# Antibody Fv substitutions against the L-rhamnose operon regulatory protein

The target is the L-rhamnose operon regulatory protein of Enterobacteriaceae.

Target sequence: MPWRINFLSLRTLHRQLKQQTGLTPQRYLNRLRLMKARHLLRHSEASVTDIAYRCGFSDSNHFSTLFRREFNWSPRDIRQGRDGFLQ

Starting Fv, numbered sequentially along each chain: VH: EVQLVESGGGLVQPGRSLRLSCTASGFTFSSHTMSWVRQAPGKGLEWVAEIRSKKRNYHTEYAESVKGRFTISRDDSKSIVYLQMNSLRTEDTALYYCTRLELGDDGENLSLAFVLDVWGKGTTVTVSS VL: DIQMTQSPSSVSASVGDRVTITCRASQSILDDLNWYQQKPGKAPKLLIYAASILQSGVPSRFSGSGSGTDFTLTISSLQPEDFASYFCQQSLDNPATFGGGTKVEME

Computed backbone of the complex, before any changes:
């Protein structure tokens, strides 16, 4: 019963998001935060630690692990253009 | 006072070239990413290109609609950003704005977002047979 | 690319009216949405960044709200100088993309 007139439960919202994106809400949110972090790394001088914190991560090592999993490059690699972004 | 002044627009035929200039004053030009945004007559805004600071190796990025035809460049000693537009098409007809990219930072709310905080008045490019 | 859809395309209003403009992203953009005002014959001017933060010098009658995909710009009591076009813009990722604009015009 994915839709009810009166309200949607948190479980129902999780199911809808997973069906649309293939991700749980937390994993989808983390992907967006990692995309924001990559954009900041490419286009600003903010430190890797500050970027992680401002993007909602409390631990820069955990951030770096998730970032590498998502993009196959470390935050430092992206900052330095080693992914080929700078050519 | 921060100012951006564009020049070099004009009427050109399709397939021709044109070079726009943007002279900046009132801020440390060499430390900012600069961009071009265009607005076709009666239409919305389209980001065109950007060029980063020397610290970011002057890296450039382009909208797909102009990639391979347009080249953004800068001269930090003169505080000028350029847009070389080759192989112009009628759909390139627009008012071209020079813009400054800035990192909006509200430490109280921990908010961090890129903004185009300064815009020039624009220079008109008309591509017509 | 992240598409931004703005509505309405125009609104006719009188001085003192409350005006609400909406912007929808094709995917979540967190709170990375900016609002610009463009008066006729003039360049755009930044009003609001990060969905809700007023740029310095912007009157408090302007407010922004929303996160994720749905965002709103509100003018609580329209003034004569507020007749203009308004554009949303996402800043989560390149290419930067803008809404189609909303023209607020005098009734």
């Amino acid at each position: 019963m994915p839709w009810r007139i009166n309200f949607l439960s948190l479980r129902t919202l999780h199911r809808q998001l997973k069906q649309q994106t293939g991700l749980t809400p937390q994993r989808y949110l983390n992907r967006l935060r990692l995309m924001k972090a990559r954009h900041l790394l490419r286009h600003s001088e903010a430190s890797v630690t500050d970027i992680a914190y401002r993007c909602g991560f409390s631990d820069s090592n955990h951030f770096s692990t998730l970032f590498r999993r998502e993009f196959n490059w470390s935050p430092r690699d992206i900052r330095q253009g080693r992914d080929g972004f700078l050519q | 006072e921060v100012q951006l002044v564009e020049s070099g627009g004009g009427l050109v035929q399709p397939g021709r070239s044109l070079r726009l200039s943007c002279t900046a004053s009132g801020f440390t030009f060499s430390s900012h990413t600069m961009s071009w945004v265009r607005q076709a007559p009666g239409k919305g805004l389209e980001w065109v290109a950007e060029i980063r600071s020397k610290k970011r190796n002057y890296h450039t990025e382009y909208a797909e609609s102009v990639k391979g035809r347009f080249t953004i460049s800068r001269d930090d000693s003169k505080s000028i950003v350029y847009l070389q537009m080759n192989s112009l098409r009628t759909e390139d007809t627009a008012l071209y704005y020079c813009t400054r990219l800035e990192l909006g930072d509200d430490g109280e709310n921990l908010s961090l977002a890129f903004v185009l905080d300064v815009w020039g008045k624009g220079t008109t490019v008309t591509v017509s047979s | 690319d992240i598409q931004m859809t703005q509505s309405p395309s125009s609104v006719s209003a009188s001085v003192g009216d409350r005006v609400t403009i909406t912007c929808r992203a094709s995917q979540s953009i967190l709170d990375d949405l900016n609002w610009y005002q463009q008066k006729p014959g003039k360049a755009p001017k930044l009003l609001i960044y990060a969905a809700s933060i007023l740029q310095s010098g912007v009157p408090s009658r302007f407010s922004g709200s929303g996160s994720g995909t749905d965002f709103t710009l509100t003018i609580s009591s329209l003034q004569p100088e507020d007749f203009a076009s308004y554009f949303c813009q996402q800043s989560l990722d390149n290419p930067a993309t803008f809404g189609g604009g909303t023209k607020v015009e005098m009734e």

All structures and binding outcomes here are computed predictions, with no affinity measurements behind them.

## VH R56E and VL L30W/D32E

VH R56E with VL L30W/D32E is worth a look, because it is predicted to impair binding severely. In the starting Fv, VH Arg56 forms a salt bridge with target Glu45, VL Asp32 forms one with target Lys36, and VL Leu30 rests against target Leu32, Arg33 and Lys36. The variant cannot be placed reliably on the target. Repulsion between VH Glu56 and target Glu45 is a plausible cause, as is the bulk of the tryptophan. The starting Fv remains the working design, meaning the best so far and the parent of the next variant.

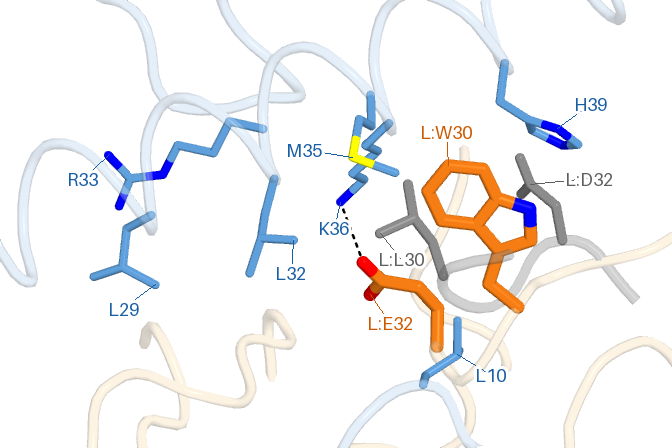
VL L30W/D32E near target Leu32, Arg33 and Lys36, with old side chains in gray, new ones in orange and target residues in blue. Throughout, dashed lines are the polar contacts of just the one model drawn; the text goes by what most predictions agree on, which may be fewer bonds.

## VH R52E/R56N

With VH R52E/R56N, the Fv is predicted to be a much poorer binder than the working design. VH Arg52 hydrogen-bonds to target His43 and lies against target Phe85, while VH Arg56 reaches target Glu45 and the backbone of Arg79. No dependable binding mode emerges without these arginines, perhaps because the shorter replacements lack their reach and positive charge. Both arginines stay.

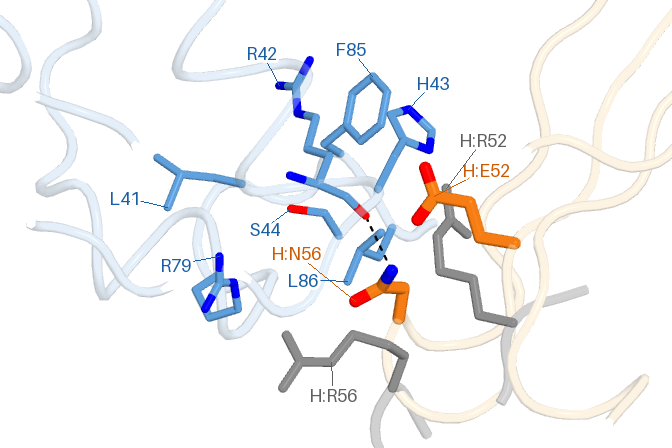
VH R52E/R56N beside target Arg42, His43, Arg79 and Phe85.

## VH L110G/L112W

Relative to the working design, VH L110G/L112W strengthens the predicted association with the target. In CDR-H3, VH Leu110 lies against target Tyr53 and Arg54, and VH Leu112 against target Leu40 and Arg54. Afterwards VH Gly110 has no lasting contact, and VH Trp112 covers target Lys36 and Leu40.

The Fv also shifts: VH Thr33 replaces VH Arg52 as a hydrogen-bond partner of target His43, and VH Arg52 moves near target Arg42. Glycine may give the loop freedom to seat the broad indole ring, but neither substitution is tested alone. This variant becomes the working design.

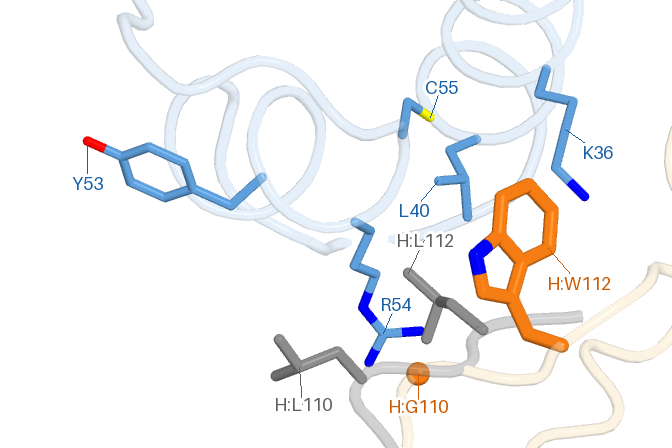
VH L110G/L112W with target Lys36, Leu40, Tyr53 and Arg54.

## VH E50H/F114H

VH E50H/F114H deserves attention because it sharply impairs modelled binding. VH Phe114 sits against target His39, Leu40 and His43, whereas VH Glu50 only grazes His43. The variant yields no trustworthy complex. A smaller, more polar imidazole may cover target Leu40 poorly, although the lost charge at VH position 50 could also matter. Neither substitution is kept.

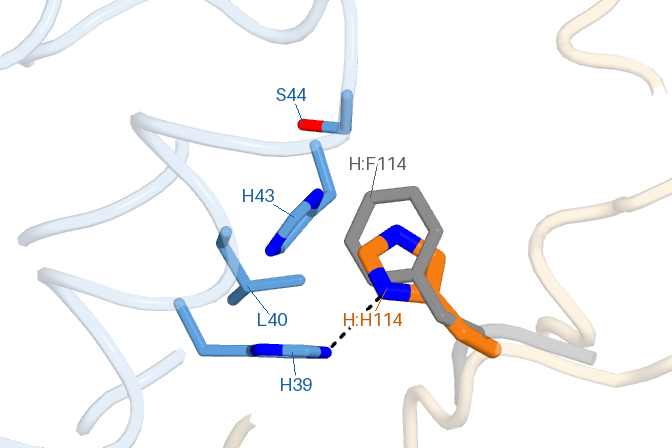
VH F114H among target His39, Leu40, His43 and Ser44.

## VH R56D/W112Q

An Fv carrying VH R56D/W112Q is expected to bind far less well than the working design. VH Arg56 now hydrogen-bonds to the target backbone at Leu41, Ser44 and Arg79, besides pairing with Glu45. Aspartate cannot donate such bonds and would face a like charge, while glutamine offers target Lys36 and Leu40 less nonpolar surface than VH Trp112 does. These reasons are inferred from the old contacts, since the variant has no reliable placement. It is set aside.

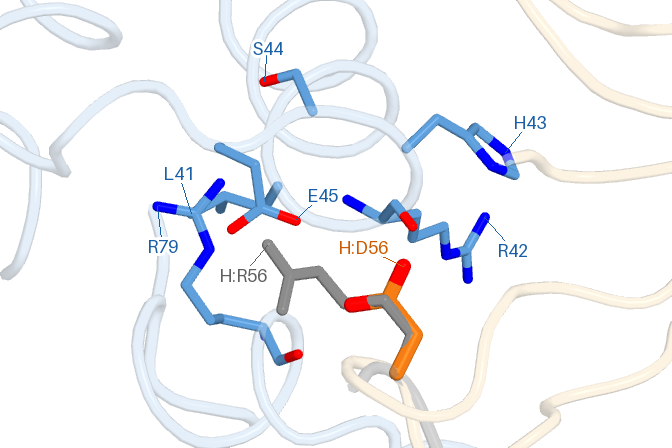
VH R56D, laid onto the earlier design's pose, near target Leu41, Ser44, Glu45 and Arg79.

## VL Q27L/D32R

Compared with the working design, VL Q27L/D32R weakens the computed association. VL position 27 only brushes target Tyr28 and Leu32, as either glutamine or leucine. VL Arg32 still lies against target Lys36, but the salt bridge made by aspartate gives way to neighbouring positive charges. That reversal seems the likelier cause, though several VH contacts rearrange too. The working design is unchanged.

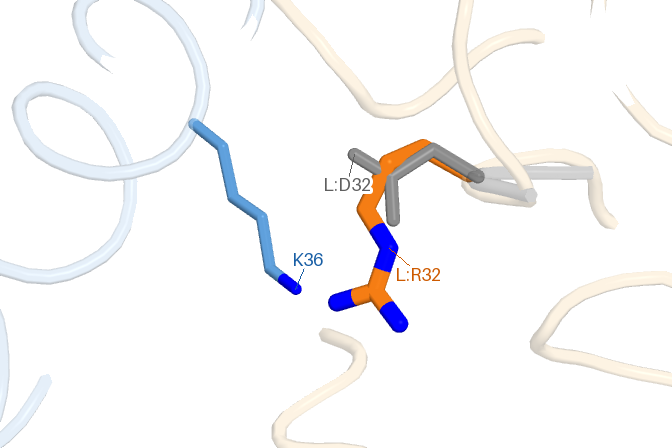
VL D32R next to target Lys36.

## VH H59Q and VL D32Y

VH H59Q with VL D32Y is of interest because it is predicted to reduce binding greatly. VH His59 lies along target Gly81, Asp83 and Gly84 and hydrogen-bonds to the Gly84 backbone. Glutamine can form hydrogen bonds but lacks the flat ring, and tyrosine cannot reproduce the salt bridge from VL Asp32 to target Lys36. Either loss could contribute, and the variant's own contacts are too uncertain to read. It is not carried forward.

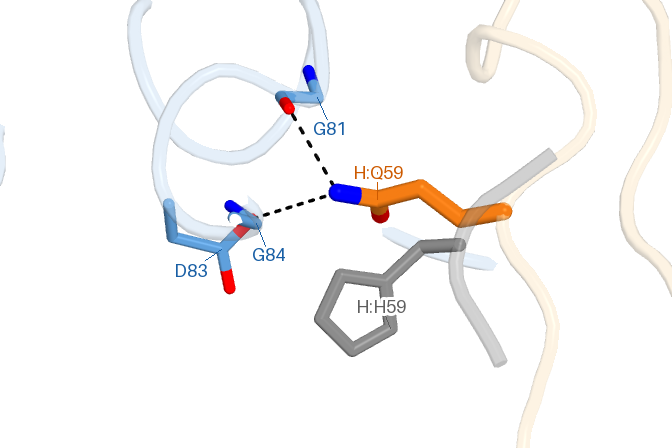
VH H59Q alongside target Gly81, Asp83 and Gly84.

## VH N109T/W112F and VL D93L

VH N109T/W112F with VL D93L gives a likely poorer binder than the working design, according to the prediction. The Fv binds in a different orientation. VL Asp93 touches target Met35 and pairs with Arg38, whereas VL Leu93 lands on target Leu40 and Ser44. VH Phe112 meets target Arg33, Lys36 and Cys55, and the backbone of VH Thr109 bonds to target Tyr28, where asparagine had no stable partner. The new contacts apparently do not make up for the old arrangement, and the variant is dropped.

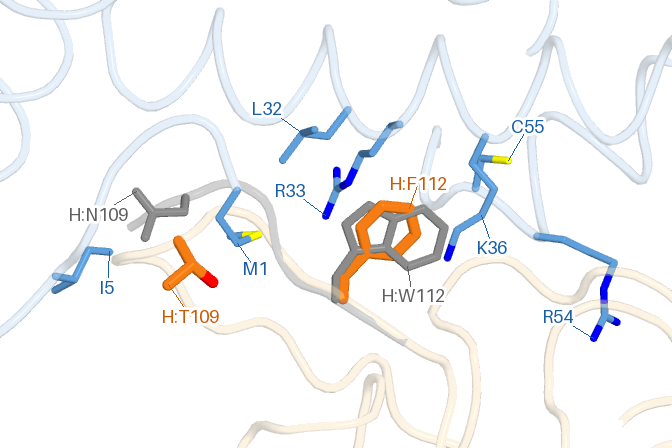
VH N109T/W112F near target Arg33, Lys36 and Cys55, with the old binder laid onto the new pose.

## VH D105Y and VL L30D

Relative to the working design, VH D105Y with VL L30D greatly weakens the predicted association. The first substitution removes a salt bridge to target Arg54. The second puts a carboxylate where VL Leu30 touches target Leu32 and Lys36. Although that lysine is positive, the spot may call for nonpolar packing more than another charge. No credible complex is available to check this, and both original residues stay.

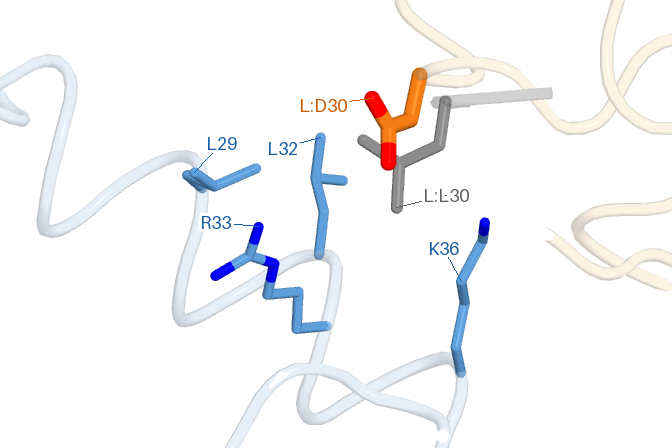
VL L30D facing target Leu29, Leu32, Arg33 and Lys36.

## VH R52D and VL Q27I

VH R52D with VL Q27I merits a look, because it severely impairs computed binding. VH Arg52 lies against target Arg42 and His43 and forms a salt bridge with Asp83. VH Asp52 makes only a hydrogen bond to target His43, and VH Arg56 loses its bridge to target Glu45. VL Ile27 remains peripheral, skimming target Gln20. The packing and pairing of VH Arg52 seem to outweigh its closeness to the positive target Arg42. The variant is not adopted.

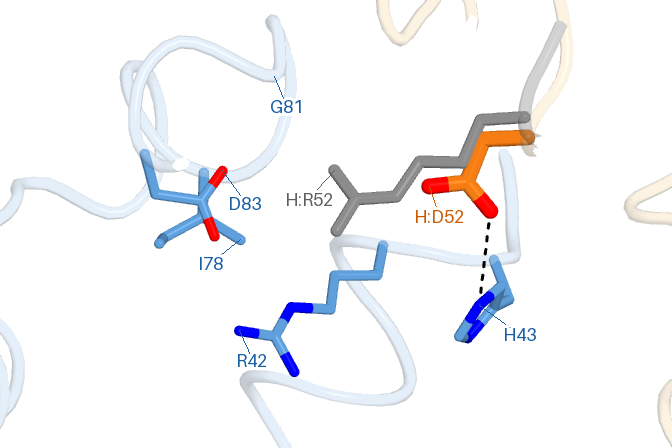
VH R52D with target Arg42, His43 and Asp83.

## VH L103I/W112M

With VH L103I/W112M, the Fv is expected to be a poorer binder than the working design. VH Leu103 touches target Leu40, while isoleucine touches Ser44 instead. VH Met112 contacts target Leu40 and Arg54 and bonds through its backbone to Lys36, much like the starting leucine. The Fv shifts and VH Thr33 lets go of target His43, suggesting a partial return to the starting arrangement. Neither substitution is retained.

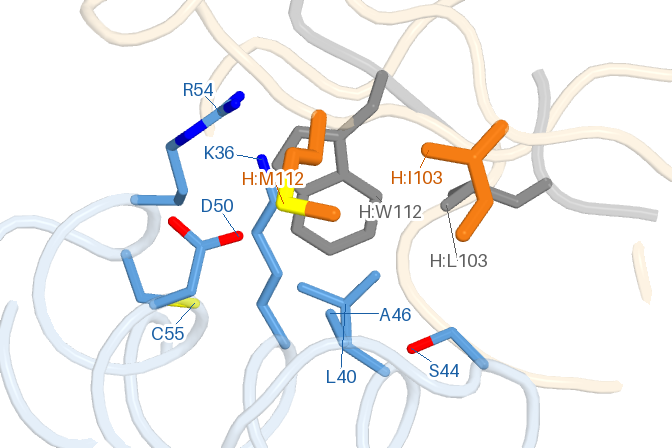
VH L103I/W112M near target Lys36, Leu40, Ser44 and Arg54.

## VL S91A/D93P

Against the working design, VL S91A/D93P weakens the modelled association by a wide margin. VL Ser91 is only just in reach of target His39, but VL Asp93 rests on target Met35 and pairs with Arg38. Proline removes that charge and restricts the backbone, so it may also reshape CDR-L3. The variant finds no convincing placement and is discarded.

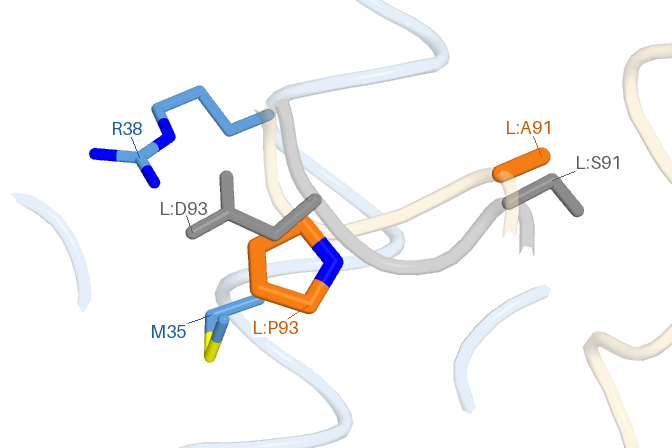
VL S91A/D93P, laid onto the earlier design's pose, beside target Met35 and Arg38.

## VL L92Y/D93M

VL L92Y/D93M is worth examining, because it is predicted to impair binding heavily. VL Leu92 fits against target Met35 and Lys36, where tyrosine may be too large. Methionine at VL position 93 gives up the salt bridge to target Arg38, as leucine and proline do. The new contacts cannot be assigned with confidence, and the working design stands.

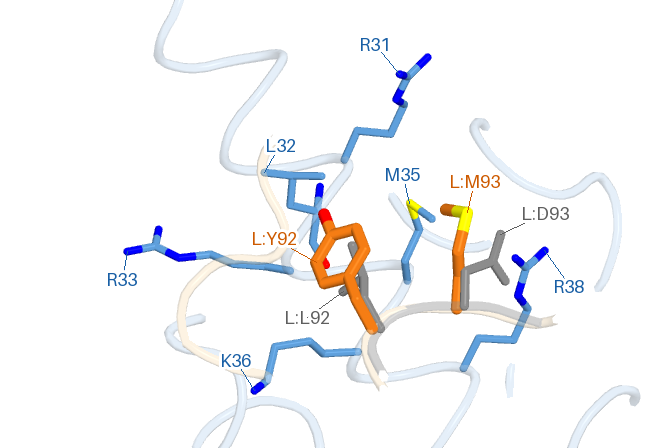
VL L92Y/D93M, laid onto the earlier design's pose, near target Met35, Lys36 and Arg38.

## VH E50Y/H59R and VL Q27L

VH E50Y/H59R with VL Q27L makes a much poorer predicted binder than the working design. VH Arg59 only skims target Gln80, Gly81 and Leu86, without histidine's bond to the Gly84 backbone. VH Tyr50 and VL Leu27 lose even the light contacts of their predecessors. The Fv shifts, and target His43 trades VH Thr33 for VL Asn94 as a partner. The larger VH side chains may disturb how CDR-H2 sits. None of these substitutions is kept.

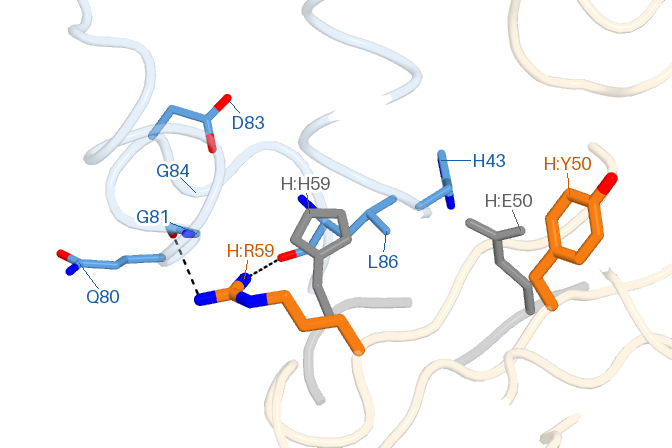
VH E50Y/H59R with target His43, Gln80, Gly81 and Gly84.

## VH R52E/W112I

Relative to the working design, VH R52E/W112I strongly weakens the predicted association. VH Glu52 still touches target His43 but lacks arginine's bridge to Asp83, and VH Arg56 again parts from target Glu45. VH Ile112 makes the same contacts as the starting leucine. Every variant with an acid at VH position 52 fares badly, which suggests that CDR-H2 depends on this arginine, though each also carries another substitution. The variant is rejected.

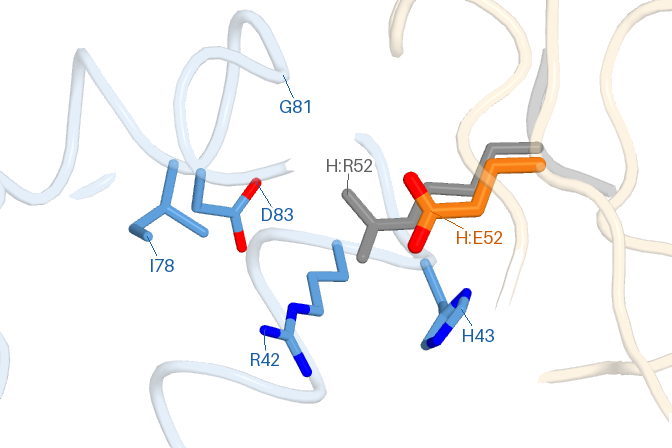
VH R52E near target Arg42, His43 and Asp83.

## VH N57K/G104A

VH N57K/G104A is worth a look, because it improves predicted binding. VH Asn57 rests on target Gly81, whereas lysine only grazes Gln80. VH position 104 has no persistent target contact before or after. Elsewhere, VH Arg56 loses its bond to the target Arg79 backbone, and VH Glu61 its salt bridge to target Arg42. The contacts do not explain the gain, though alanine might stiffen CDR-H3. Both substitutions enter the working design.

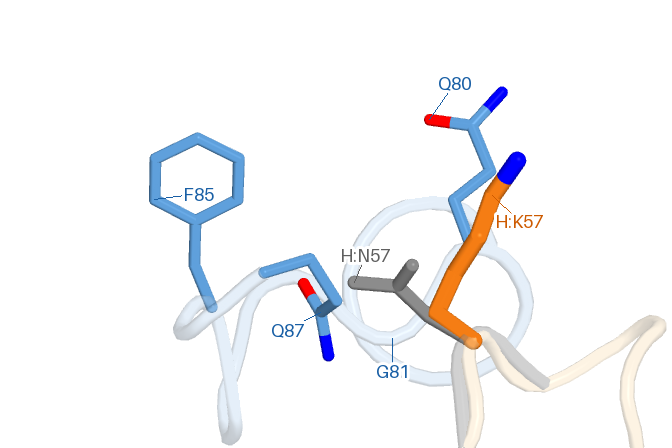
VH N57K beside target Gln80 and Gly81.

## VH S31R/K55S/F114L

With VH S31R/K55S/F114L, the Fv is expected to be a better binder than the working design. VH Arg31 just reaches target Glu45, where serine had no stable contact. VH Ser55, like the lysine it replaces, lightly touches target Glu45 and Arg79. VH Leu114 keeps phenylalanine's contacts with target His39, Leu40 and His43.

The surrounding CDR-H3 contacts change more. VH Trp112 leaves target Lys36 and Leu40 for Ala46, Asp50, Ile51 and Arg54, VH Leu103 moves to target Ser44, and the VH Gly110 backbone bonds to target Arg54. In CDR-H2, VH Arg56 regains its bond to target Arg79. The smaller leucine may let CDR-H3 settle differently, but no single substitution can be credited. This variant becomes the working design.

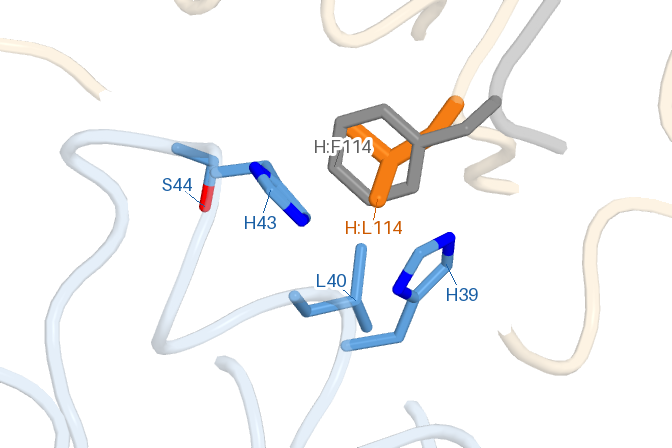
VH F114L among target His39, Leu40, His43 and Ser44.

## VH L114F/V115A

Compared with the working design, VH L114F/V115A weakens the computed association. The restored phenylalanine meets the same target residues as leucine, and VH position 115 has no steady partner in either form. VH Leu103 returns to target Leu40 and VH Trp112 to target Lys36, while VH Arg56 loses its bond to target Arg79. This fits the idea that VH position 114 steers its neighbours, although VH V115A could also alter the loop. The variant is not kept.

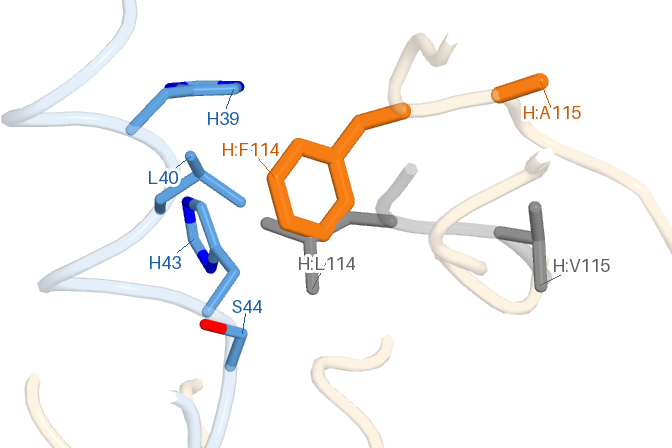
VH L114F/V115A with target His39, Leu40, His43 and Ser44.

## VH S31R/K55S/N57K/G104A/L110G/L112W/F114L

The best design overall carries these VH substitutions with an unchanged VL, and is predicted to bind far better than the starting Fv.

Final sequence: VH: EVQLVESGGGLVQPGRSLRLSCTASGFTFSRHTMSWVRQAPGKGLEWVAEIRSKSRKYHTEYAESVKGRFTISRDDSKSIVYLQMNSLRTEDTALYYCTRLELADDGENGSWALVLDVWGKGTTVTVSS VL: DIQMTQSPSSVSASVGDRVTITCRASQSILDDLNWYQQKPGKAPKLLIYAASILQSGVPSRFSGSGSGTDFTLTISSLQPEDFASYFCQQSLDNPATFGGGTKVEME

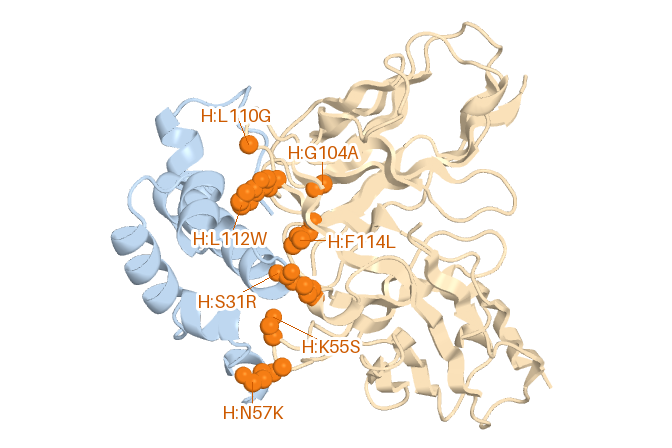
The whole final complex, with the target in pale blue, the binder in pale orange and side chains that differ from the start as orange spheres.

## What the target wants from a binder

Because every variant combines substitutions, preferences at single positions are inferences. In CDR-H2, the predictions favor VH Arg52 and Arg56, long cations that pair with target Asp83 and Glu45, and VH His59 against target Gly84. VH Thr33 and Glu50 supply hydrogen bonds to target His43.

In CDR-H3, they favor a flexible VH Gly110 together with a large aromatic VH Trp112, and a compact nonpolar VH Leu114 on target His39, Leu40 and His43. In VL, they favor Leu30 and Leu92 along the target helix from Leu32 to Lys36, with VL Asp31 and Asp32 pairing with target Lys36 and VL Asp93 with target Arg38.

The predictions argue against acids at VH positions 52 and 56, even though target arginines lie nearby. They also disfavor variants that shrink VH Trp112, put histidine at VH position 114, or replace VH His59, VL Leu30, VL Asp32 or VL Asp93.